Changing a minibinder against a SLAP domain-containing protein

The target, a SLAP domain-containing protein from Gracilibacillus, or possibly one domain of it: MQQLIFTEAWDRTISSQDRQRLETLFQQTKDTAHHDLSFTIVRIAVNHHNHLLVTVLIHNTSNQTIDLTCETIHLLSNKQFLSKLSITDPRLRLPTNTSMPWTFIFTDVTQPAEIDSSSMEMVTQA

The starting binder, 66 residues long: MTKREEFYKLLEEVLGPQAAAMWEYSERKGQLNDPELREKVVKAMAEKDPRAKEIFLEYLKEYDKQ

Predicted starting complex, target first:
Amino acid sequence: MQQLIFTEAWDRTISSQDRQRLETLFQQTKDTAHHDLSFTIVRIAVNHHNHLLVTVLIHNTSNQTIDLTCETIHLLSNKQFLSKLSITDPRLRLPTNTSMPWTFIFTDVTQPAEIDSSSMEMVTQA
Amino acid sequence: MTKREEFYKLLEEVLGPQAAAMWEYSERKGQLNDPELREKVVKAMAEKDPRAKEIFLEYLKEYDKQ
Repeated sequence: MQQLIFTEAWDRTISSQDRQRLETLFQQTKDTAHHDLSFTIVRIAVNHHNHLLVTVLIHNTSNQTIDLTCETIHLLSNKQFLSKLSITDPRLRLPTNTSMPWTFIFTDVTQPAEIDSSSMEMVTQA
Repeated sequence: MTKREEFYKLLEEVLGPQAAAMWEYSERKGQLNDPELREKVVKAMAEKDPRAKEIFLEYLKEYDKQ
């Protein structure tokens, strides 16, 4: 059975409203993945450094642990490459049948305030 | 350096970039009028740096003026 987990940083800082929103989105999206590893875009924002923040639910629907620290994620907008990020955070190790929220920070997107989240996709391969 | 910048610098330093991103999203959505959330976060910051309470309160004075 798929489960939703939060890292300590998320648990200590998430509002009850945001937790409920993520739980709802998790229930709506946990069974829609066509691949063992998938990403549901939750929201985007621009931080005070003018970096693009992309919050996702990461879904591991496989029977094995997936360690993302060896992966490169690609961010697409309208099916076109927008940015990529090599993952180094050791907390991005997902047990079998586990989903987890995470915010990826992309520092090389020009004019990030003009990006439309509705066209956005995140994948582990180009 | 503004009070907001000082707060975000400390928040990112002591609780990491994930926590800072989450807080900034809540700030932009006007969702920081939650006393439970405020207490939860300042307590977590103060465990790491005793100046957190003062920095947090100065930041919130500016936020609450909006």

The site on the target combines a helical stretch around Trp10 to Thr13, the loop residues Ile14, Ser15 and His48, and strands bearing Arg43 to Asn47, Leu53, Trp102 and Thr103. The binder meets it mainly through its second and third helices. All structures and outcomes here come from computed predictions of the interface, not from measurements of affinity. Each step changes the parent, meaning the best design so far, and is compared with it.

Step 1. Introduced into the starting binder, tryptophan in place of Tyr25 produces no net change in predicted binding. Both rings, on the second helix, rest against the target's Arg43, but only tyrosine hydrogen-bonds to its Arg21. That bond may be dispensable, or offset by new packing of the third helix on the target's Arg12 and Thr13. The parent stays.

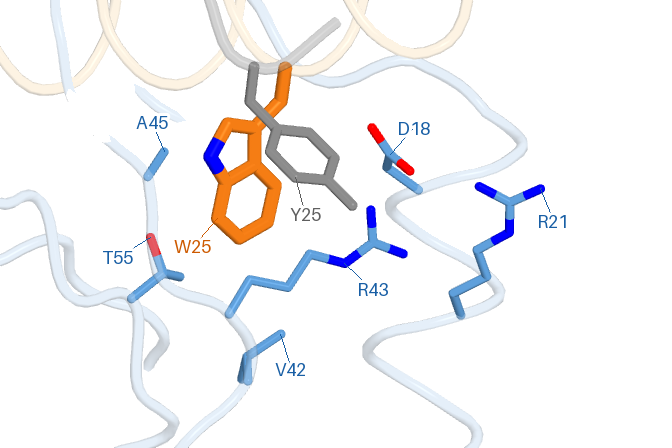
Tryptophan (orange) in place of Tyr25 (gray), with target residues in blue, including Arg21 and Arg43. Throughout, dashed lines are the polar contacts of just the one model drawn; some don't hold up in repeat predictions, and the text doesn't count them.

Step 2. Glutamine in place of Arg28, when placed in the parent, shifts predicted binding strongly for the better. The arginine, on the second helix, only grazes the target's Ala45 and Val46, whereas glutamine hydrogen-bonds to the Val46 backbone. A shorter, neutral amide plausibly suits this exposed stretch of strand. The binder's Glu24 also gains packing on target His48, and its Ala44 on target Arg12. This variant becomes the parent.

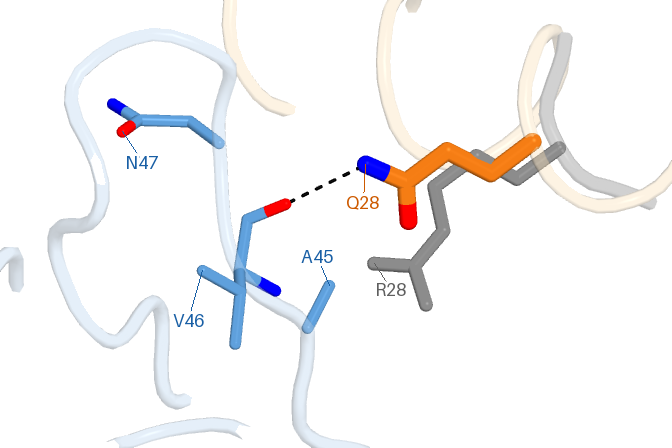
Glutamine in place of Arg28, beside the target's Ala45, Val46 and Asn47.

Step 3. Bearing glutamate in place of Met22 and glutamine in place of Leu37, the binder is predicted to bind much less strongly. Met22 lies against the target's Trp10, Thr13 and Ile14. Glutamate keeps only Trp10 of these, and forms a salt bridge with target Arg43 while approaching the like-charged Asp18. On the third helix, Gln37 retains leucine's contact with target Ser15 and adds Ile14 and a hydrogen bond to the Thr13 backbone. A charge in a partly nonpolar hollow may be costly, but either change could be responsible. Neither is kept.

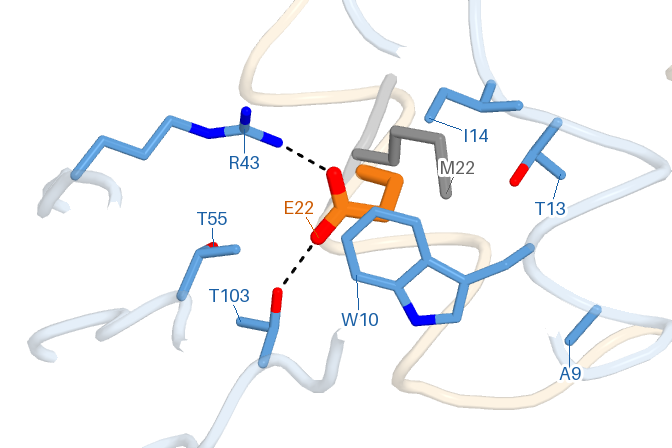
Glutamate in place of Met22, with the target's Trp10, Thr13, Ile14 and Arg43.

Step 4. With isoleucine in place of Arg4 and glutamine in place of Glu24, predicted engagement of the target wanes sharply. On the first helix, Ile4 packs against target His48, which arginine only brushes. Glu24, on the second, packs on the target's Asn47 and His48 and hydrogen-bonds to both the side chain and backbone of His48. Glutamine keeps the side-chain bond but trades the backbone bond for one to Val46. The carboxylate may hold this loop better, though the two changes are not separated. Both are dropped.

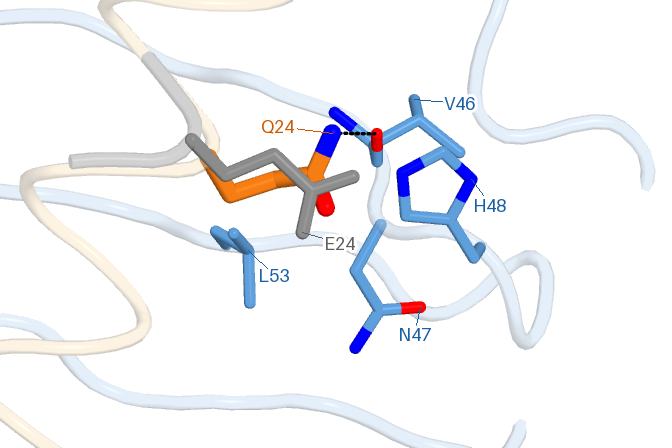
Glutamine in place of Glu24, with the target's Val46, Asn47, His48 and Leu53.

Step 5. Introduced together, methionine in place of Lys40 and leucine in place of Glu47 produce a large loss in predicted binding. In the parent's third helix, Lys40 hydrogen-bonds to the backbone of the target's Asp11 and Ile14, and Glu47 forms a salt bridge with its Arg12. Nonpolar side chains can do neither job. The variant cannot be placed reliably on the target, suggesting that at least one of these charged residues anchors the helix. The parent stays.

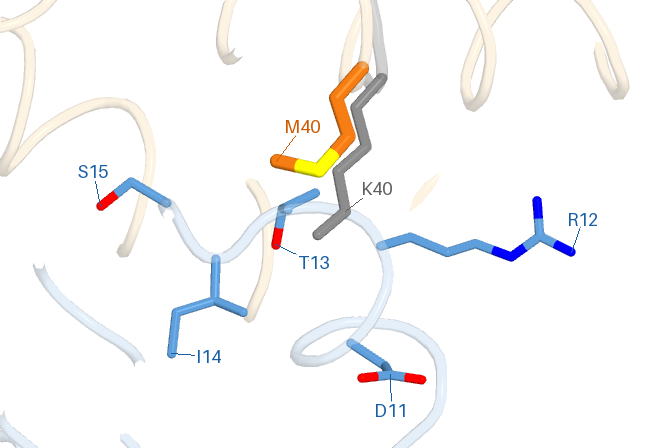
Methionine in place of Lys40, with the target's Asp11 through Ser15.

Step 6. Asparagine in place of Tyr25 shifts predicted binding strongly for the worse. Both residues pack on target Arg43, so the contacts alone do not explain the loss. Since tryptophan is tolerated here, a broad aromatic face may cover the arginine in a way that a small amide cannot. Tyr25 remains.

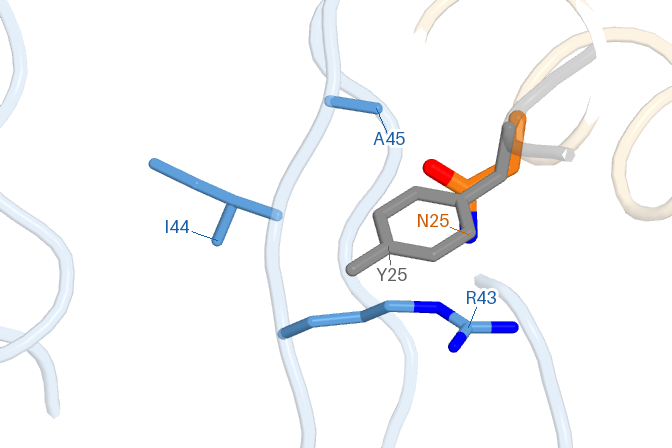
Asparagine in place of Tyr25, beside the target's Arg43, Ile44 and Ala45.

Step 7. Bearing methionine in place of Arg4 and aspartate in place of Ala19, the binder is expected to bind far less strongly. Met4 makes no lasting contact. On the second helix, Ala19 sits against target Thr13, while aspartate instead meets the target's Ala9 and forms a salt bridge with Arg91. The binder shifts, gaining first-helix contacts with target His48, but its Gln18 loses a hydrogen bond to target Trp10 and packing on Thr103. Aspartate may be pulling the helix out of position, although it is not tested alone. Neither change is kept.

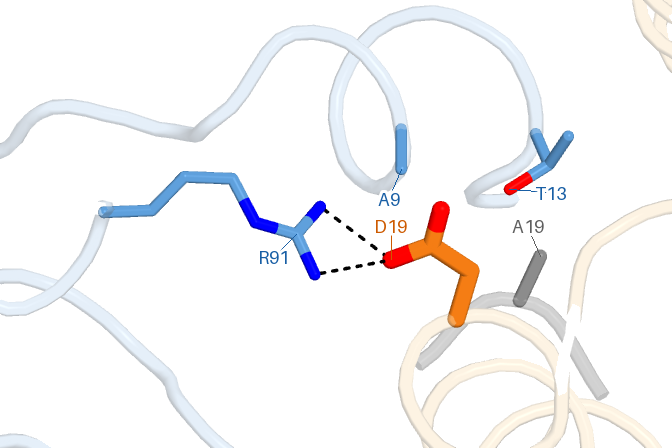
Aspartate in place of Ala19, with the target's Ala9, Thr13 and Arg91.

Step 8. With asparagine in place of Met22 and arginine in place of Gln31, predicted engagement intensifies. Asn22 preserves methionine's packing on the target's Trp10, Thr13 and Ile14 and adds hydrogen bonds to its Thr13 and Arg43. In the binder's loop, Gln31 only skims target Arg21, whereas Arg31 forms a salt bridge with target Asp18, despite lying near the positive Arg21. The binder's Leu37 also settles onto target Thr13 and Ile14. Either new polar pairing could account for the gain, and both changes pass into the new parent.

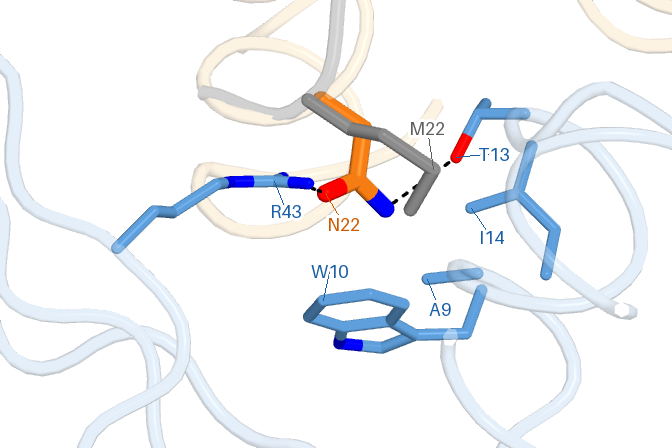
Asparagine in place of Met22, with the target's Trp10, Thr13, Ile14 and Arg43.

Step 9. Introduced into this parent, tryptophan in place of Tyr25 produces no net change in modelled binding. The larger ring keeps the contact with target Arg43 and extends to Ala45. Tyrosine apparently supplies enough surface already, and it stays.

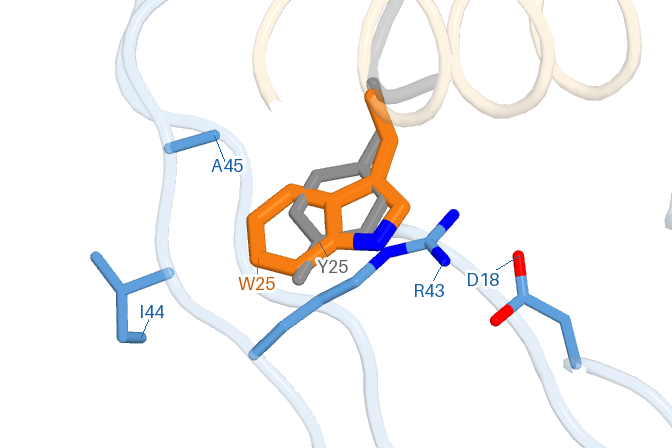
Tryptophan in place of Tyr25, with the target's Asp18, Arg43 and Ala45.

Step 10. Leucine in place of Ala20 leaves predicted binding about where it was. This second-helix alanine has no lasting contact with the target, and leucine only just reaches its His48. The added nonpolar surface probably has too little to pack against. The change is not kept.

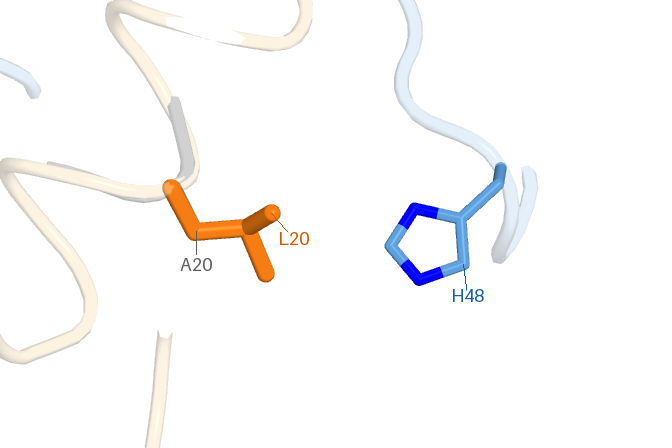
Leucine in place of Ala20, near the target's His48.

Step 11. Bearing histidine in place of Ala19, the binder is predicted to bind much less strongly. Histidine keeps the contact with target Thr13 and adds packing and a backbone hydrogen bond at Ala9, while the binder's Leu37 loses touch with target Ile14. Taken with the aspartate variant, this suggests that a small side chain lets the helix sit close, and that new contacts do not repay the extra bulk. Ala19 remains.

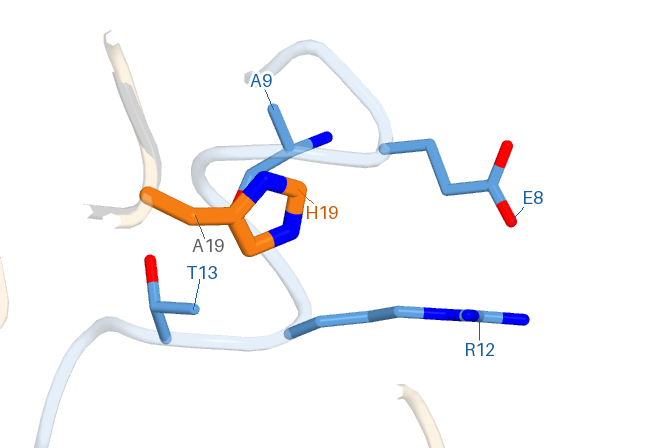
Histidine in place of Ala19, with the target's Glu8, Ala9, Arg12 and Thr13.

Step 12. With glutamate in place of the binder's Lys43, predicted engagement persists essentially unchanged. The lysine, on the third helix, has no stable target contact, and glutamate merely grazes target Arg12 without forming a salt bridge. An opposite charge at that distance seems to add little. The parent stays.

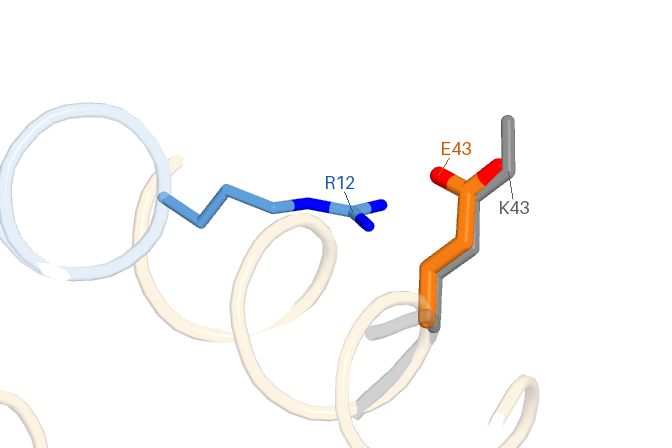
Glutamate in place of the binder's Lys43, near the target's Arg12.

Step 13. Introduced together, valine in place of Glu24 and tryptophan in place of Tyr25 produce a large loss in predicted binding. Valine packs on the target's Asn47 and Leu53 but gives up all of glutamate's contacts with His48. Trp25 lies against the target's Arg43 and Asp18. Because tryptophan alone is neutral in this same parent, valine is the likely cause, which agrees with step 4 in pointing to glutamate's hold on His48. Both changes are dropped.

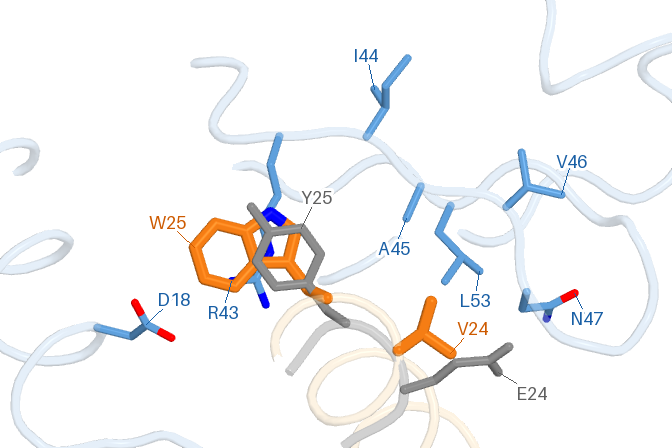
Valine in place of Glu24 and tryptophan in place of Tyr25, with the target's Asp18, Arg43, Asn47 and Leu53.

Step 14. Tryptophan in place of Ser26, when placed in the parent, shifts predicted binding sharply downward. The serine, on the second helix, makes only glancing contact with target Asp18, while tryptophan packs on both Asp18 and Ser15. The added contacts do not explain the result, though a large ring may crowd this polar patch. Ser26 remains.

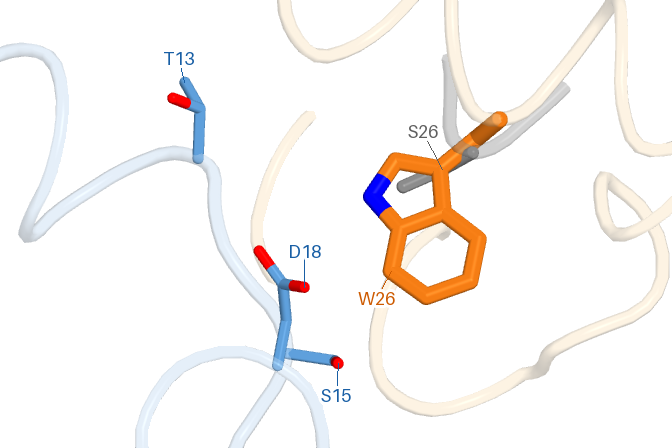
Tryptophan in place of Ser26, with the target's Thr13, Ser15 and Asp18.

Step 15. Bearing glutamate in place of Gln18, the binder is expected to bind far less strongly. Like glutamine, glutamate hydrogen-bonds to the target's Trp10 and Thr103 backbone and packs on Trp102 and Thr103, and it adds a salt bridge with Arg91. Further along the second helix, the binder's Asn22 switches a hydrogen bond from target Thr13 to Thr103, and its Ala21 moves from target Thr103 to Leu53. That rearrangement, or the cost of stripping water from a charge beside two tryptophans, may outweigh the salt bridge. Gln18 stays.

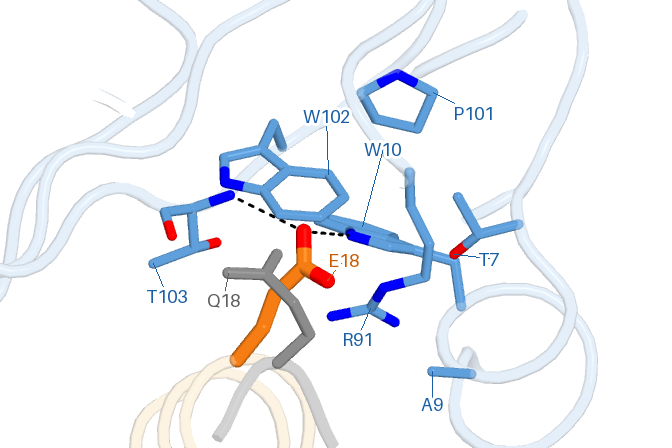
Glutamate in place of Gln18, with the target's Trp10, Arg91, Trp102 and Thr103.

Step 16. With tryptophan in place of Tyr25 and serine in place of Lys29, predicted engagement holds about level. Neither residue at position 29 makes lasting contact with the target. Trp25 spreads from the target's Arg43 onto its Trp10, Asp18 and Val42, and a hydrogen bond to that arginine passes from the binder's Asn22 to its Gln28. The contacts seem to be redistributed without benefit, and the parent stays.

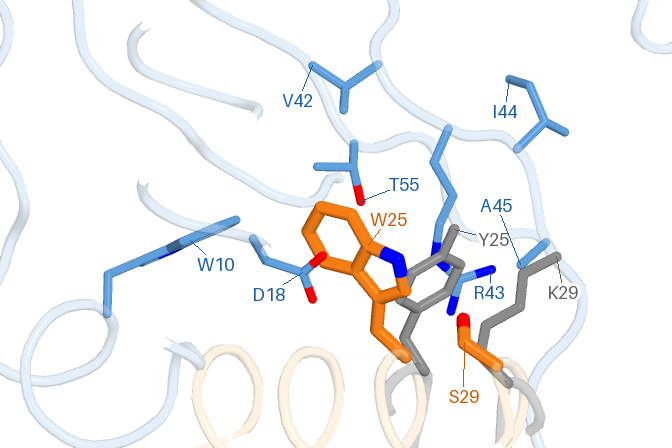
Tryptophan in place of Tyr25 and serine in place of Lys29, with the target's Trp10, Asp18, Val42 and Arg43.

Step 17. Introduced together, methionine in place of Asn22 and glutamate in place of Tyr25 produce a large loss in predicted binding. Methionine keeps the packing but loses asparagine's hydrogen bonds to the target's Thr13 and Arg43. Glu25 still packs on target Arg43, adding a salt bridge with it, contact with Ala45 and a hydrogen bond to Thr55. As in step 6, losing the aromatic ring may be costly, but the return to methionine could also contribute. Neither change is kept.

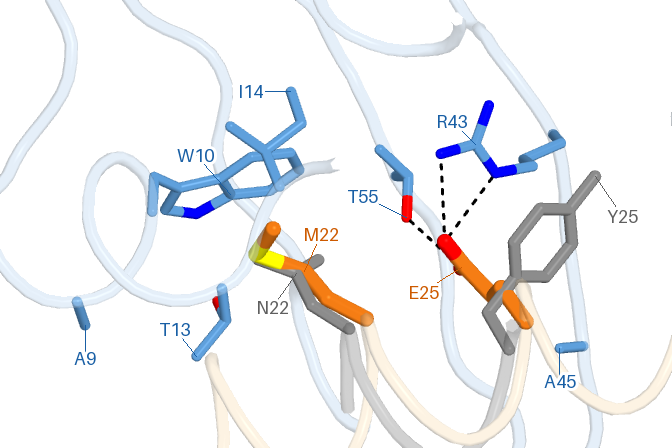
Methionine in place of Asn22 and glutamate in place of Tyr25, with the target's Trp10, Thr13, Arg43 and Thr55.

The best design overall is the one from step 8, with glutamine in place of Arg28, asparagine in place of Met22 and arginine in place of Gln31. It is predicted to bind far better than the starting binder, with a confidently modelled interface.

Its sequence: MTKREEFYKLLEEVLGPQAAANWEYSEQKGRLNDPELREKVVKAMAEKDPRAKEIFLEYLKEYDKQ

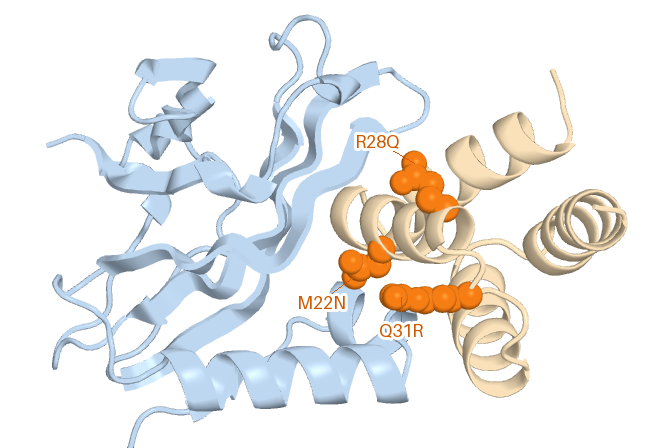
The whole final complex, with the target in pale blue, the binder in pale orange and the side chains that differ from the start as orange spheres.

For this target, the predictions favor a closely seated second helix with well-placed polar groups. The clearest gain comes from glutamine at binder position 28, bonded to the backbone of target Val46. They also favor neutral glutamine at 18 beside the target's Trp10 and Thr103, small alanine at 19 against its Thr13, and tyrosine or tryptophan at 25 over its Arg43. With less direct evidence, they favor glutamate at 24 for target His48, and the combination of asparagine at 22, bonded to target Thr13 and Arg43, with arginine at 31 facing target Asp18. On the third helix, they support retaining the charged pair Lys40 and Glu47 against the target's Asp11 to Ile14 stretch.

The changes tried at binder positions 20, 29 and 43 make little predicted difference. The predictions disfavor bulk at 19 or 26 and loss of the ring at 25. Every variant with a new acidic residue at 18, 19, 22 or 25 also fares much worse despite forming a salt bridge, so a nearby target arginine is not enough reason to add a negative charge.